Researcher: The target is the co-chaperone DjlA N-terminal domain-containing protein from Alphaproteobacteria.

Target sequence: MFYPDKNFINTLSNGERFIFLKIICGTVAANRQVSREELLYLKEAALKYEVSGESLANMIKSSDRTALMMQARMITDRAKALMLIKDMCMVANIDSSLEDSEIDYILDIAAAMHIEPERVKEINAVVNEYLAVSQKACILLEQEHWT

Starting minibinder: MTEEELEEVIEIVVDIVEDFDITDEAELIEVAYDFLELQLKGEGVSDDELEEAAEEAAKRVKEKRRRR

Structure prediction before any mutation:
Amino acid sequence: MFYPDKNFINTLSNGERFIFLKIICGTVAANRQVSREELLYLKEAALKYEVSGESLANMIKSSDRTALMMQARMITDRAKALMLIKDMCMVANIDSSLEDSEIDYILDIAAAMHIEPERVKEINAVVNEYLAVSQKACILLEQEHWT
Amino acid sequence: MTEEELEEVIEIVVDIVEDFDITDEAELIEVAYDFLELQLKGEGVSDDELEEAAEEAAKRVKEKRRRR
């Protein structure tokens, strides 16, 4: 599943959990309007990460890309790094408005974790396929989740 | 920004804030204010308007919790 997964989050140390969520929040950069879909995604993530609403709001509001890139260098497990990139791609694509600044940020974080740009592109493509299939399934099954 | 648009944003923030375990009213208002600000950035909403909306959002969260 591509949404935040409690089983994966439970494999992270307390420090890793905080760093991961901060980096994911950095995708929506505090100097621009955050969309409804982005906030709802980040809210569900914070609940699974067991992070307070105050902390979540502060992570989004006070995002500092230089600090986040330094913190990303501390992530040395490739499997964890790939999962983080997947979550960043989910946030960037959830509202159908992927921006160049979001792509650049994801690539910078990936470089700090030694993840090649080609793999980031592959993960982003799979994320987009997942979101498209999920939307189609909702339409076909006439889910009233939007009422 | 219209009143209808502001109402929609308040409801989004209520939905977000409701799910967190915040019991202190001042904290509830402060967190609601932060999420409203994130949603309304660049829309020309004054600090006073944000505060009023935050108080309204907090009021709705408290009301929904009583009705669970």

Modeller: All structures and binding changes here are computed predictions, not laboratory measurements.

Researcher: The first trial makes binder mutations L38Y and Q39K. Both original residues hydrogen-bond to target V34's backbone, and L38 also packs against target I60 and K61. Is binding better afterwards?

Modeller: No, it is predicted to be far worse, with no reliable bound structure. A bulky ring or new charge may suit this largely nonpolar patch poorly.

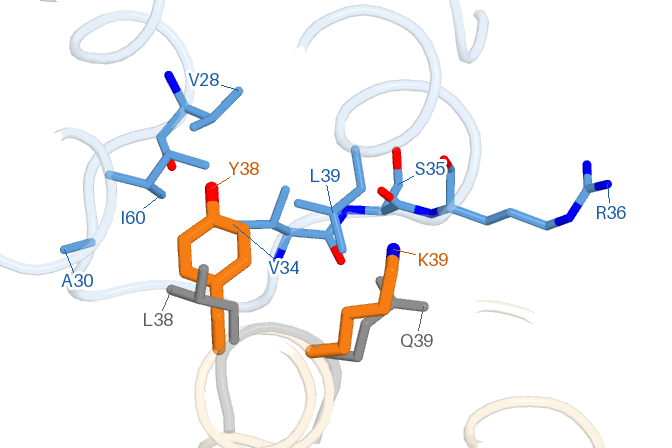
L38Y and Q39K overlaid on the earlier pose near target V34, L39 and I60, with old side chains gray, new ones orange and target residues blue. The close-ups each come from a single predicted structure, whose polar contacts are dashed; the discussion ignores those that don't recur across predictions.

Researcher: Binder F20 touches target K43, A46, L47, S52 and G53; binder K41 contacts target A30 and N31; L50 has no steady partner. Do F20M, K41A and L50I reduce affinity?

Modeller: Yes, predicted affinity drops sharply, and the binder's placement becomes uncertain. Losing the well-surrounded ring is one plausible cause.

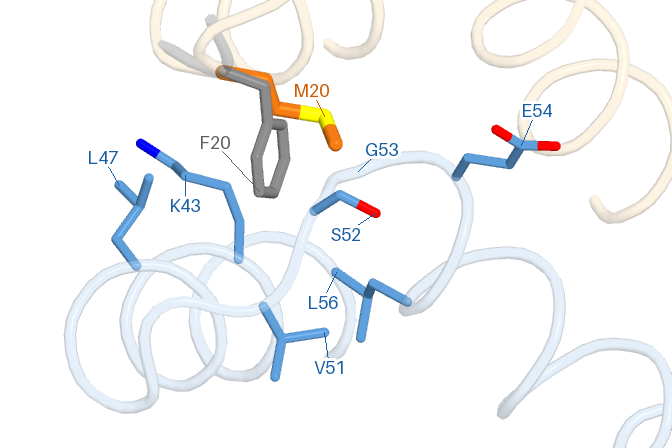
F20M overlaid on the earlier pose near target K43, L47 and G53.

Researcher: Binder D19 and D34 form salt bridges with target K43 and K61, respectively. Is D19L with D34T a gain-of-affinity change?

Modeller: No, modelled affinity falls greatly, and no convincing complex emerges. Neutral replacements cannot balance those lysines, which probably matters.

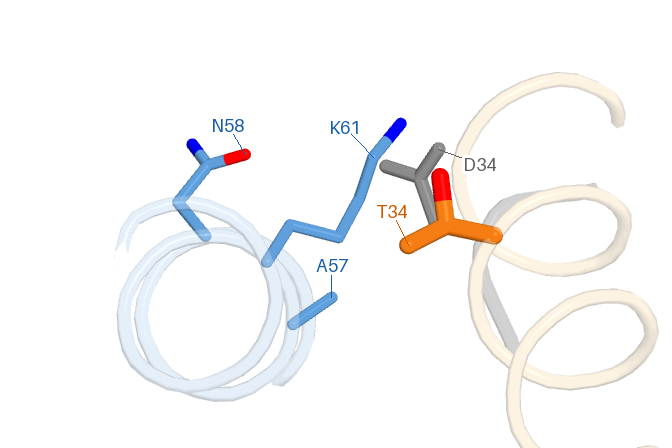
D34T beside target A57, N58 and K61.

Researcher: Next come I16F, E27D and L38F. Binder I16 touches target L39 and K43, E27 lies near target E54, and L38 meets target V34. Do they strengthen binding?

Modeller: No, predicted binding weakens greatly, without a dependable pose. The rings may crowd sites that fit smaller side chains.

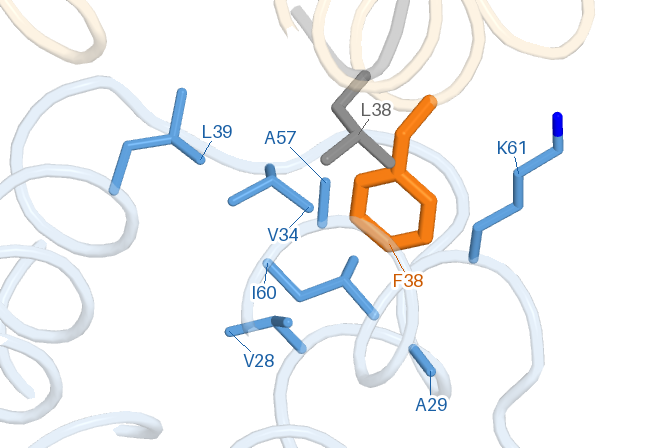
L38F beside target V34, I60 and K61.

Researcher: Still on the starting design, I16 and F35 share target L39, and F35 also touches target L56 and A57. Is binding better after I16V and F35Y?

Modeller: Better, yes, in the prediction, and this becomes the running best. Valine keeps isoleucine's partners, while tyrosine adds hydrogen bonds to the backbone of target G53 and A57. Either mutation could be responsible.

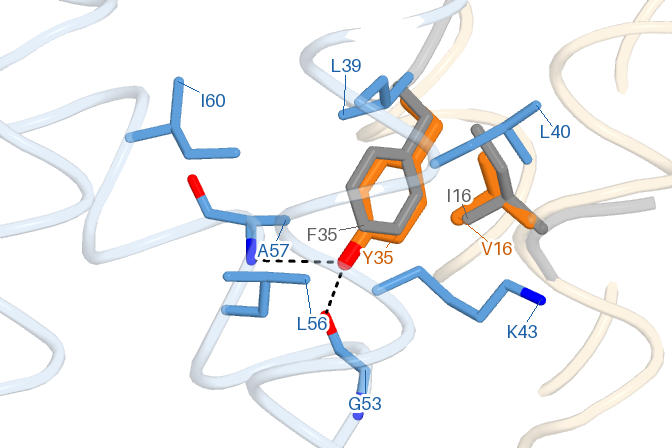
I16V and F35Y among target L39, K43, G53 and A57.

Researcher: Binder Q39 now just rests against target L39, and binder K64 makes no lasting contact. Do Q39M and K64R reduce affinity?

Modeller: No, they raise predicted affinity greatly, and both are kept. M39 packs against target R36 and L39, and backbone hydrogen bonds form with target Q33 and V34. Flexible, nonpolar methionine probably suits this surface better than an amide, though its effect isn't isolated.

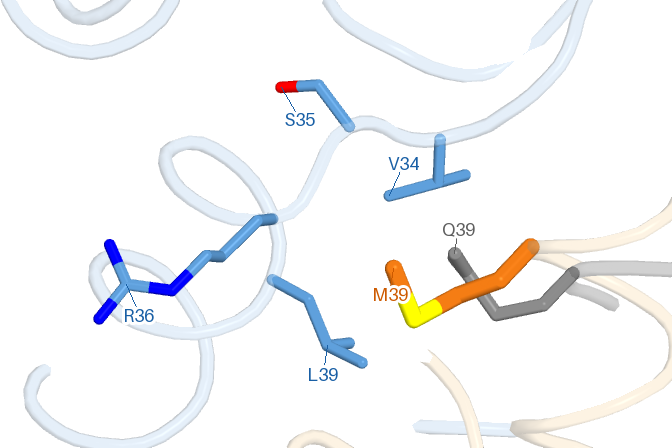
Q39M beside target V34, R36 and L39.

Researcher: Binder F20 covers the patch around target A46, and L38 pairs backbones with target V34. Do F20Y and L38I gain affinity?

Modeller: No, computed affinity is far lower. Both keep much of their packing, but those two contacts disappear. The added hydroxyl or isoleucine's branching near the backbone may disturb the fit.

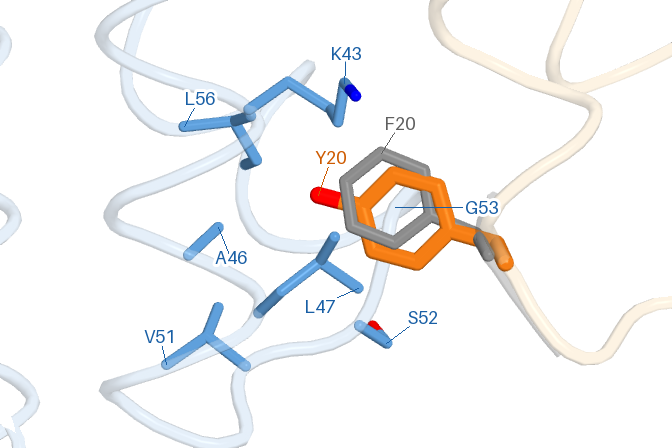
F20Y beside target K43, A46 and L47.

Researcher: F20L replaces that same ring, and E43D shortens a binder side chain hydrogen-bonded to target Q33. Is binding stronger than in the running best?

Modeller: No, it is predicted to be much weaker. D43 keeps the bond, but L20 reaches only target G53, suggesting leucine is too small for the patch.

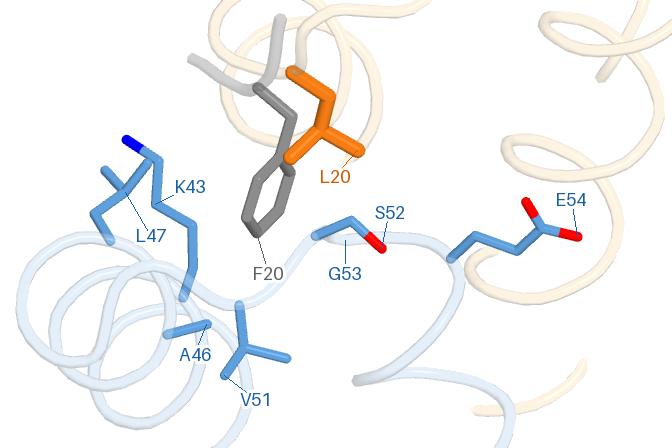
F20L beside target K43, L47 and G53.

Researcher: Binder D19 pairs with target K43, E30 sits near target E54, and E43 bonds to target Q33. Is binding better after D19R, E30S and E43R?

Modeller: No, it's predicted to be worse. S30 has no steady contact, and R43 keeps its partner. R19 gains a salt bridge to target E44 but faces positive K43, possibly a poor trade.

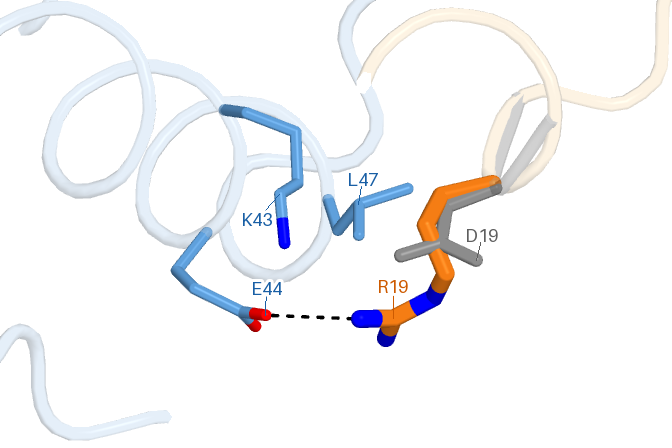
D19R beside target K43, E44 and L47.

Researcher: Binder F20, Y35 and L38 pack around target L47, L56 and I60, respectively. Do F20L, Y35H and L38N reduce affinity?

Modeller: Yes, severely in the prediction, leaving no trustworthy pose. Smaller or more polar side chains probably remove too much hydrophobic packing.

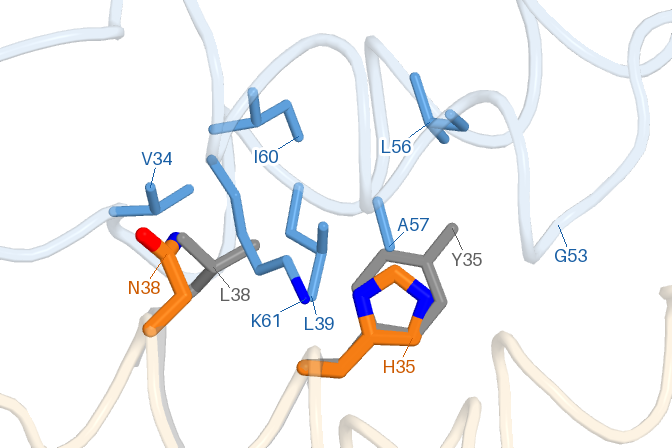
L38N and Y35H overlaid on the earlier pose near target V34, L56 and I60.

Researcher: Binder I12 touches target R36, and F20's partners include target A46. Is I12V with F20Y a gain-of-affinity change?

Modeller: No, expected affinity drops steeply. V12 retains its contact, while Y20 again loses target A46. That repetition suggests the hydroxyl fits poorly, although neither trial changes it alone.

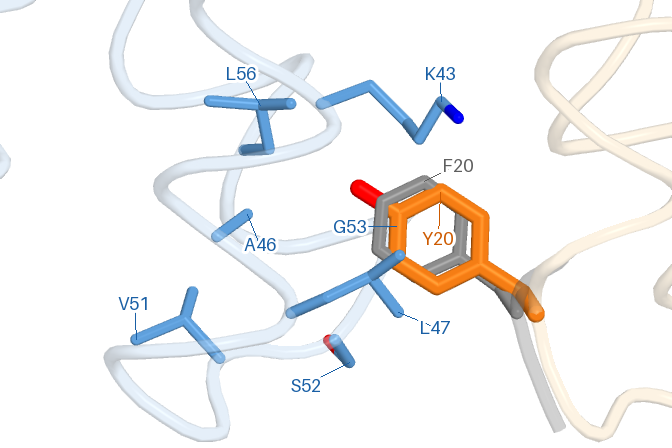
F20Y beside target A46, L47 and S52.

Researcher: Binder D34 pairs with target K61, Y35 packs against target L39, L56 and A57, and E43 bonds to target Q33. Do D34F, Y35L and E43D bring stronger binding?

Modeller: No, modelled binding weakens greatly. D43 keeps its bond, F34 packs without a salt bridge, and L35 only grazes target L39. Lost charge pairing and lost packing may both contribute.

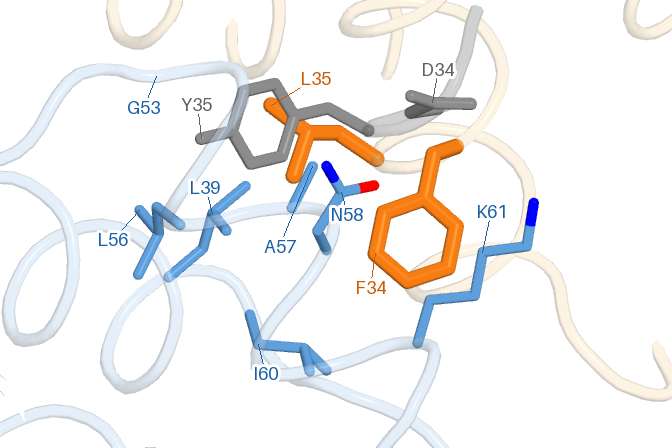
Y35L and D34F among target L39, A57 and K61.

Researcher: D34F and Y35L return with V16E, where valine touches target L39 and K43. Is binding better?

Modeller: No, it's computed to be far worse, with no settled arrangement. Glutamate may be unwelcome beside the target's leucine, but the other mutations could explain the loss.

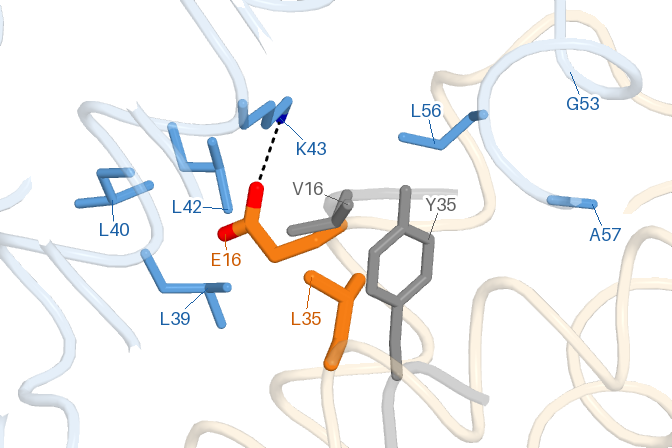
Y35L and V16E among target L39, K43 and L56.

Researcher: Binder V16 meets target L39 and K43, V31 meets target E54, and E43 bonds to target Q33. Do V16N, V31Q and E43M reduce affinity?

Modeller: Yes, predicted affinity is much lower. N16 keeps its neighbours, Q31 only brushes the target, and M43 trades a hydrogen bond for packing. Burying polar amides in place of valines may be costly.

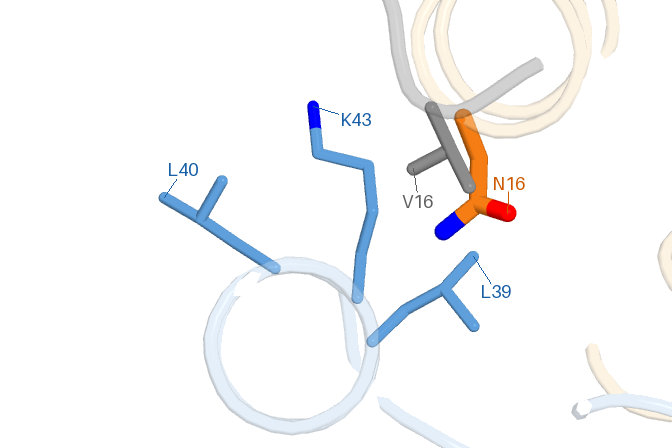
V16N beside target L39, L40 and K43.

Researcher: Binder F20 lies against target L47, while L38 and K41 make backbone hydrogen bonds with target V34 and Q33. Do F20N, L38I and K41R gain affinity?

Modeller: No, computed affinity falls heavily, and the binder cannot be placed reliably. Asparagine probably cannot replace the ring's packing, though the effects are entangled.

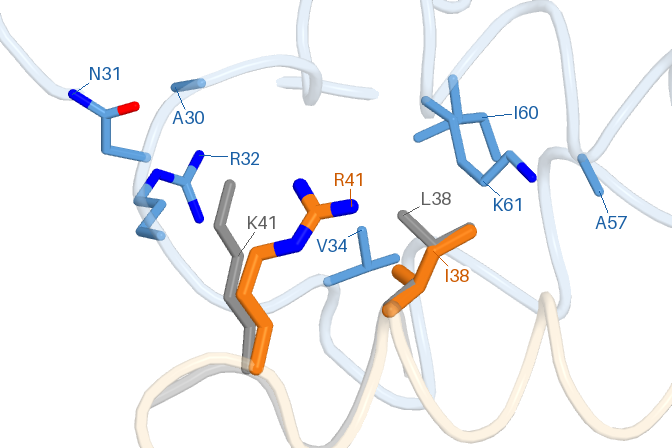
L38I and K41R overlaid on the earlier pose near target N31, V34 and I60.

Researcher: Binder E27 and E30 sit near negative target E54, and Y35 bonds to the backbone of target G53 and A57. Do E27R, E30K and Y35F bring stronger binding than the running best?

Modeller: Yes, stronger binding is predicted, and all three carry forward. R27 forms a salt bridge with target E54, although K30 approaches positive target K61. F35 keeps the packing without the hydrogen bonds. Relieving repulsion may explain the gain, and the hydroxyl appears dispensable.

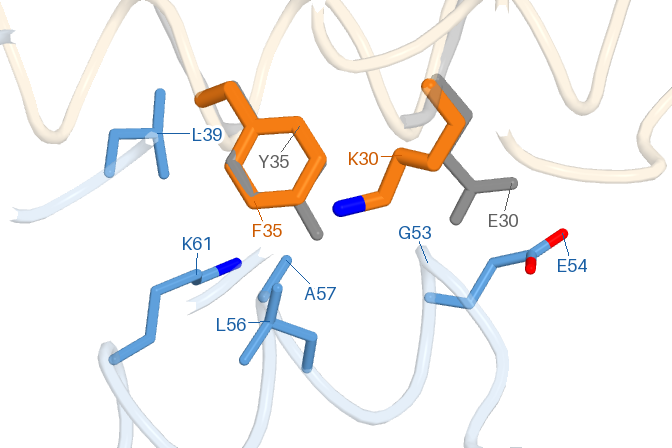
Y35F and E30K among target L39, E54, A57 and K61.

Researcher: Binder F20 contacts target L47, R27 holds that new bridge, and M39 touches target R36 and L39. Do F20M, R27E and M39F reduce affinity?

Modeller: Yes, a large loss is predicted, with no credible pose. Restored repulsion could contribute, as could altered packing at either hydrophobic position.

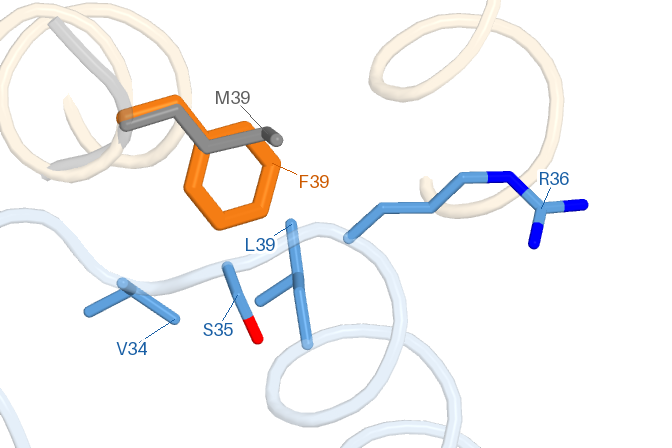
M39F overlaid on the earlier pose near target R36 and L39.

Researcher: Binder F20 and M39 have those same contacts, and K41 meets target N31 and Q33. Are F20L, M39T and K41E a gain-of-affinity combination?

Modeller: No, modelled affinity is far lower. L20 retains only target K43 and G53, T39 makes a backbone hydrogen bond but loses methionine's packing, and E41 shifts to target R32. Reduced hydrophobic coverage seems a likely cause.

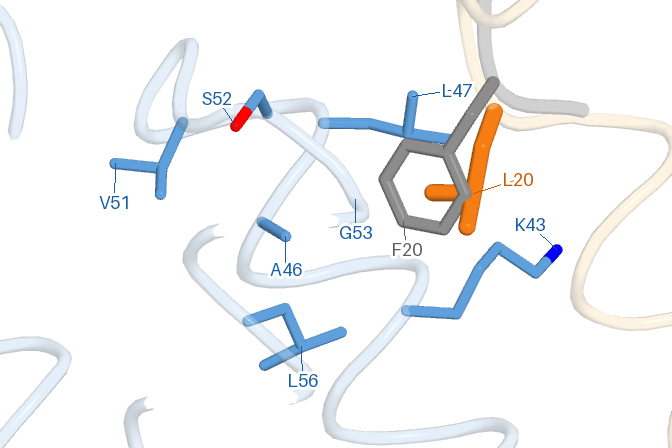
F20L beside target K43, A46 and G53.

Researcher: Binder V16 and F35 both touch target L39, F35 also reaches target L56 and A57, and binder L40 skims target Q33. Is binding better after V16W, F35L and L40H?

Modeller: No, it's predicted to be far worse. W16 extends to target G53 and L56, while L35 and H40 make only glancing contact. Extra bulk at 16 apparently cannot replace the ring at 35.

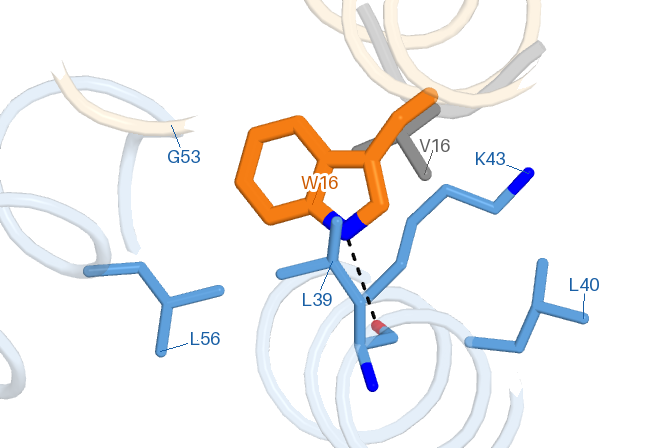
V16W among target L39, K43, G53 and L56.

Researcher: Which design comes out best overall?

Modeller: The one carrying I16V, E27R, E30K, Q39M and K64R, predicted to bind far better than the start.

Final sequence: MTEEELEEVIEIVVDVVEDFDITDEARLIKVAYDFLELMLKGEGVSDDELEEAAEEAAKRVKERRRRR

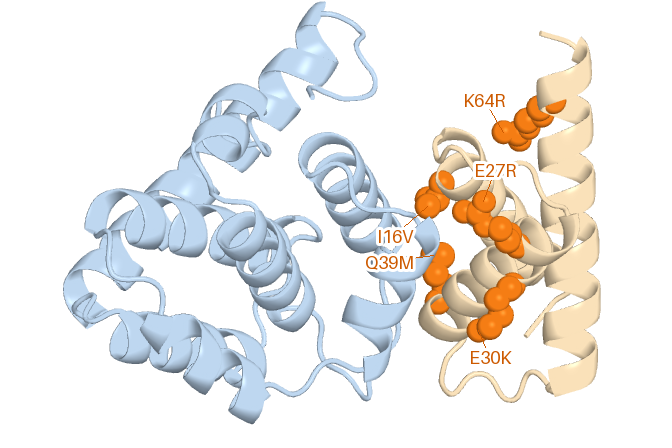
The final complex, with the target pale blue, the binder pale orange and side chains that differ from the start as orange spheres.

Researcher: What does this target want from a binder?

Modeller: The mutations come in groups, so individual preferences are inferred. The predictions favor a closely fitted hydrophobic face: phenylalanine at binder position 20 against target A46 and L47, phenylalanine or tyrosine at 35 against target L39, L56 and A57, leucine at 38 beside target V34 and I60, and methionine at 39 against target R36 and L39. A modest nonpolar residue suits binder position 16.

Around that face, they favor complementary charges: binder D19 for target K43, binder D34 for target K61, and binder R27 for target E54. They argue against replacing binder F20 or L38, even conservatively, removing those salt bridges, putting leucine at 35, or making position 16 bulky or polar.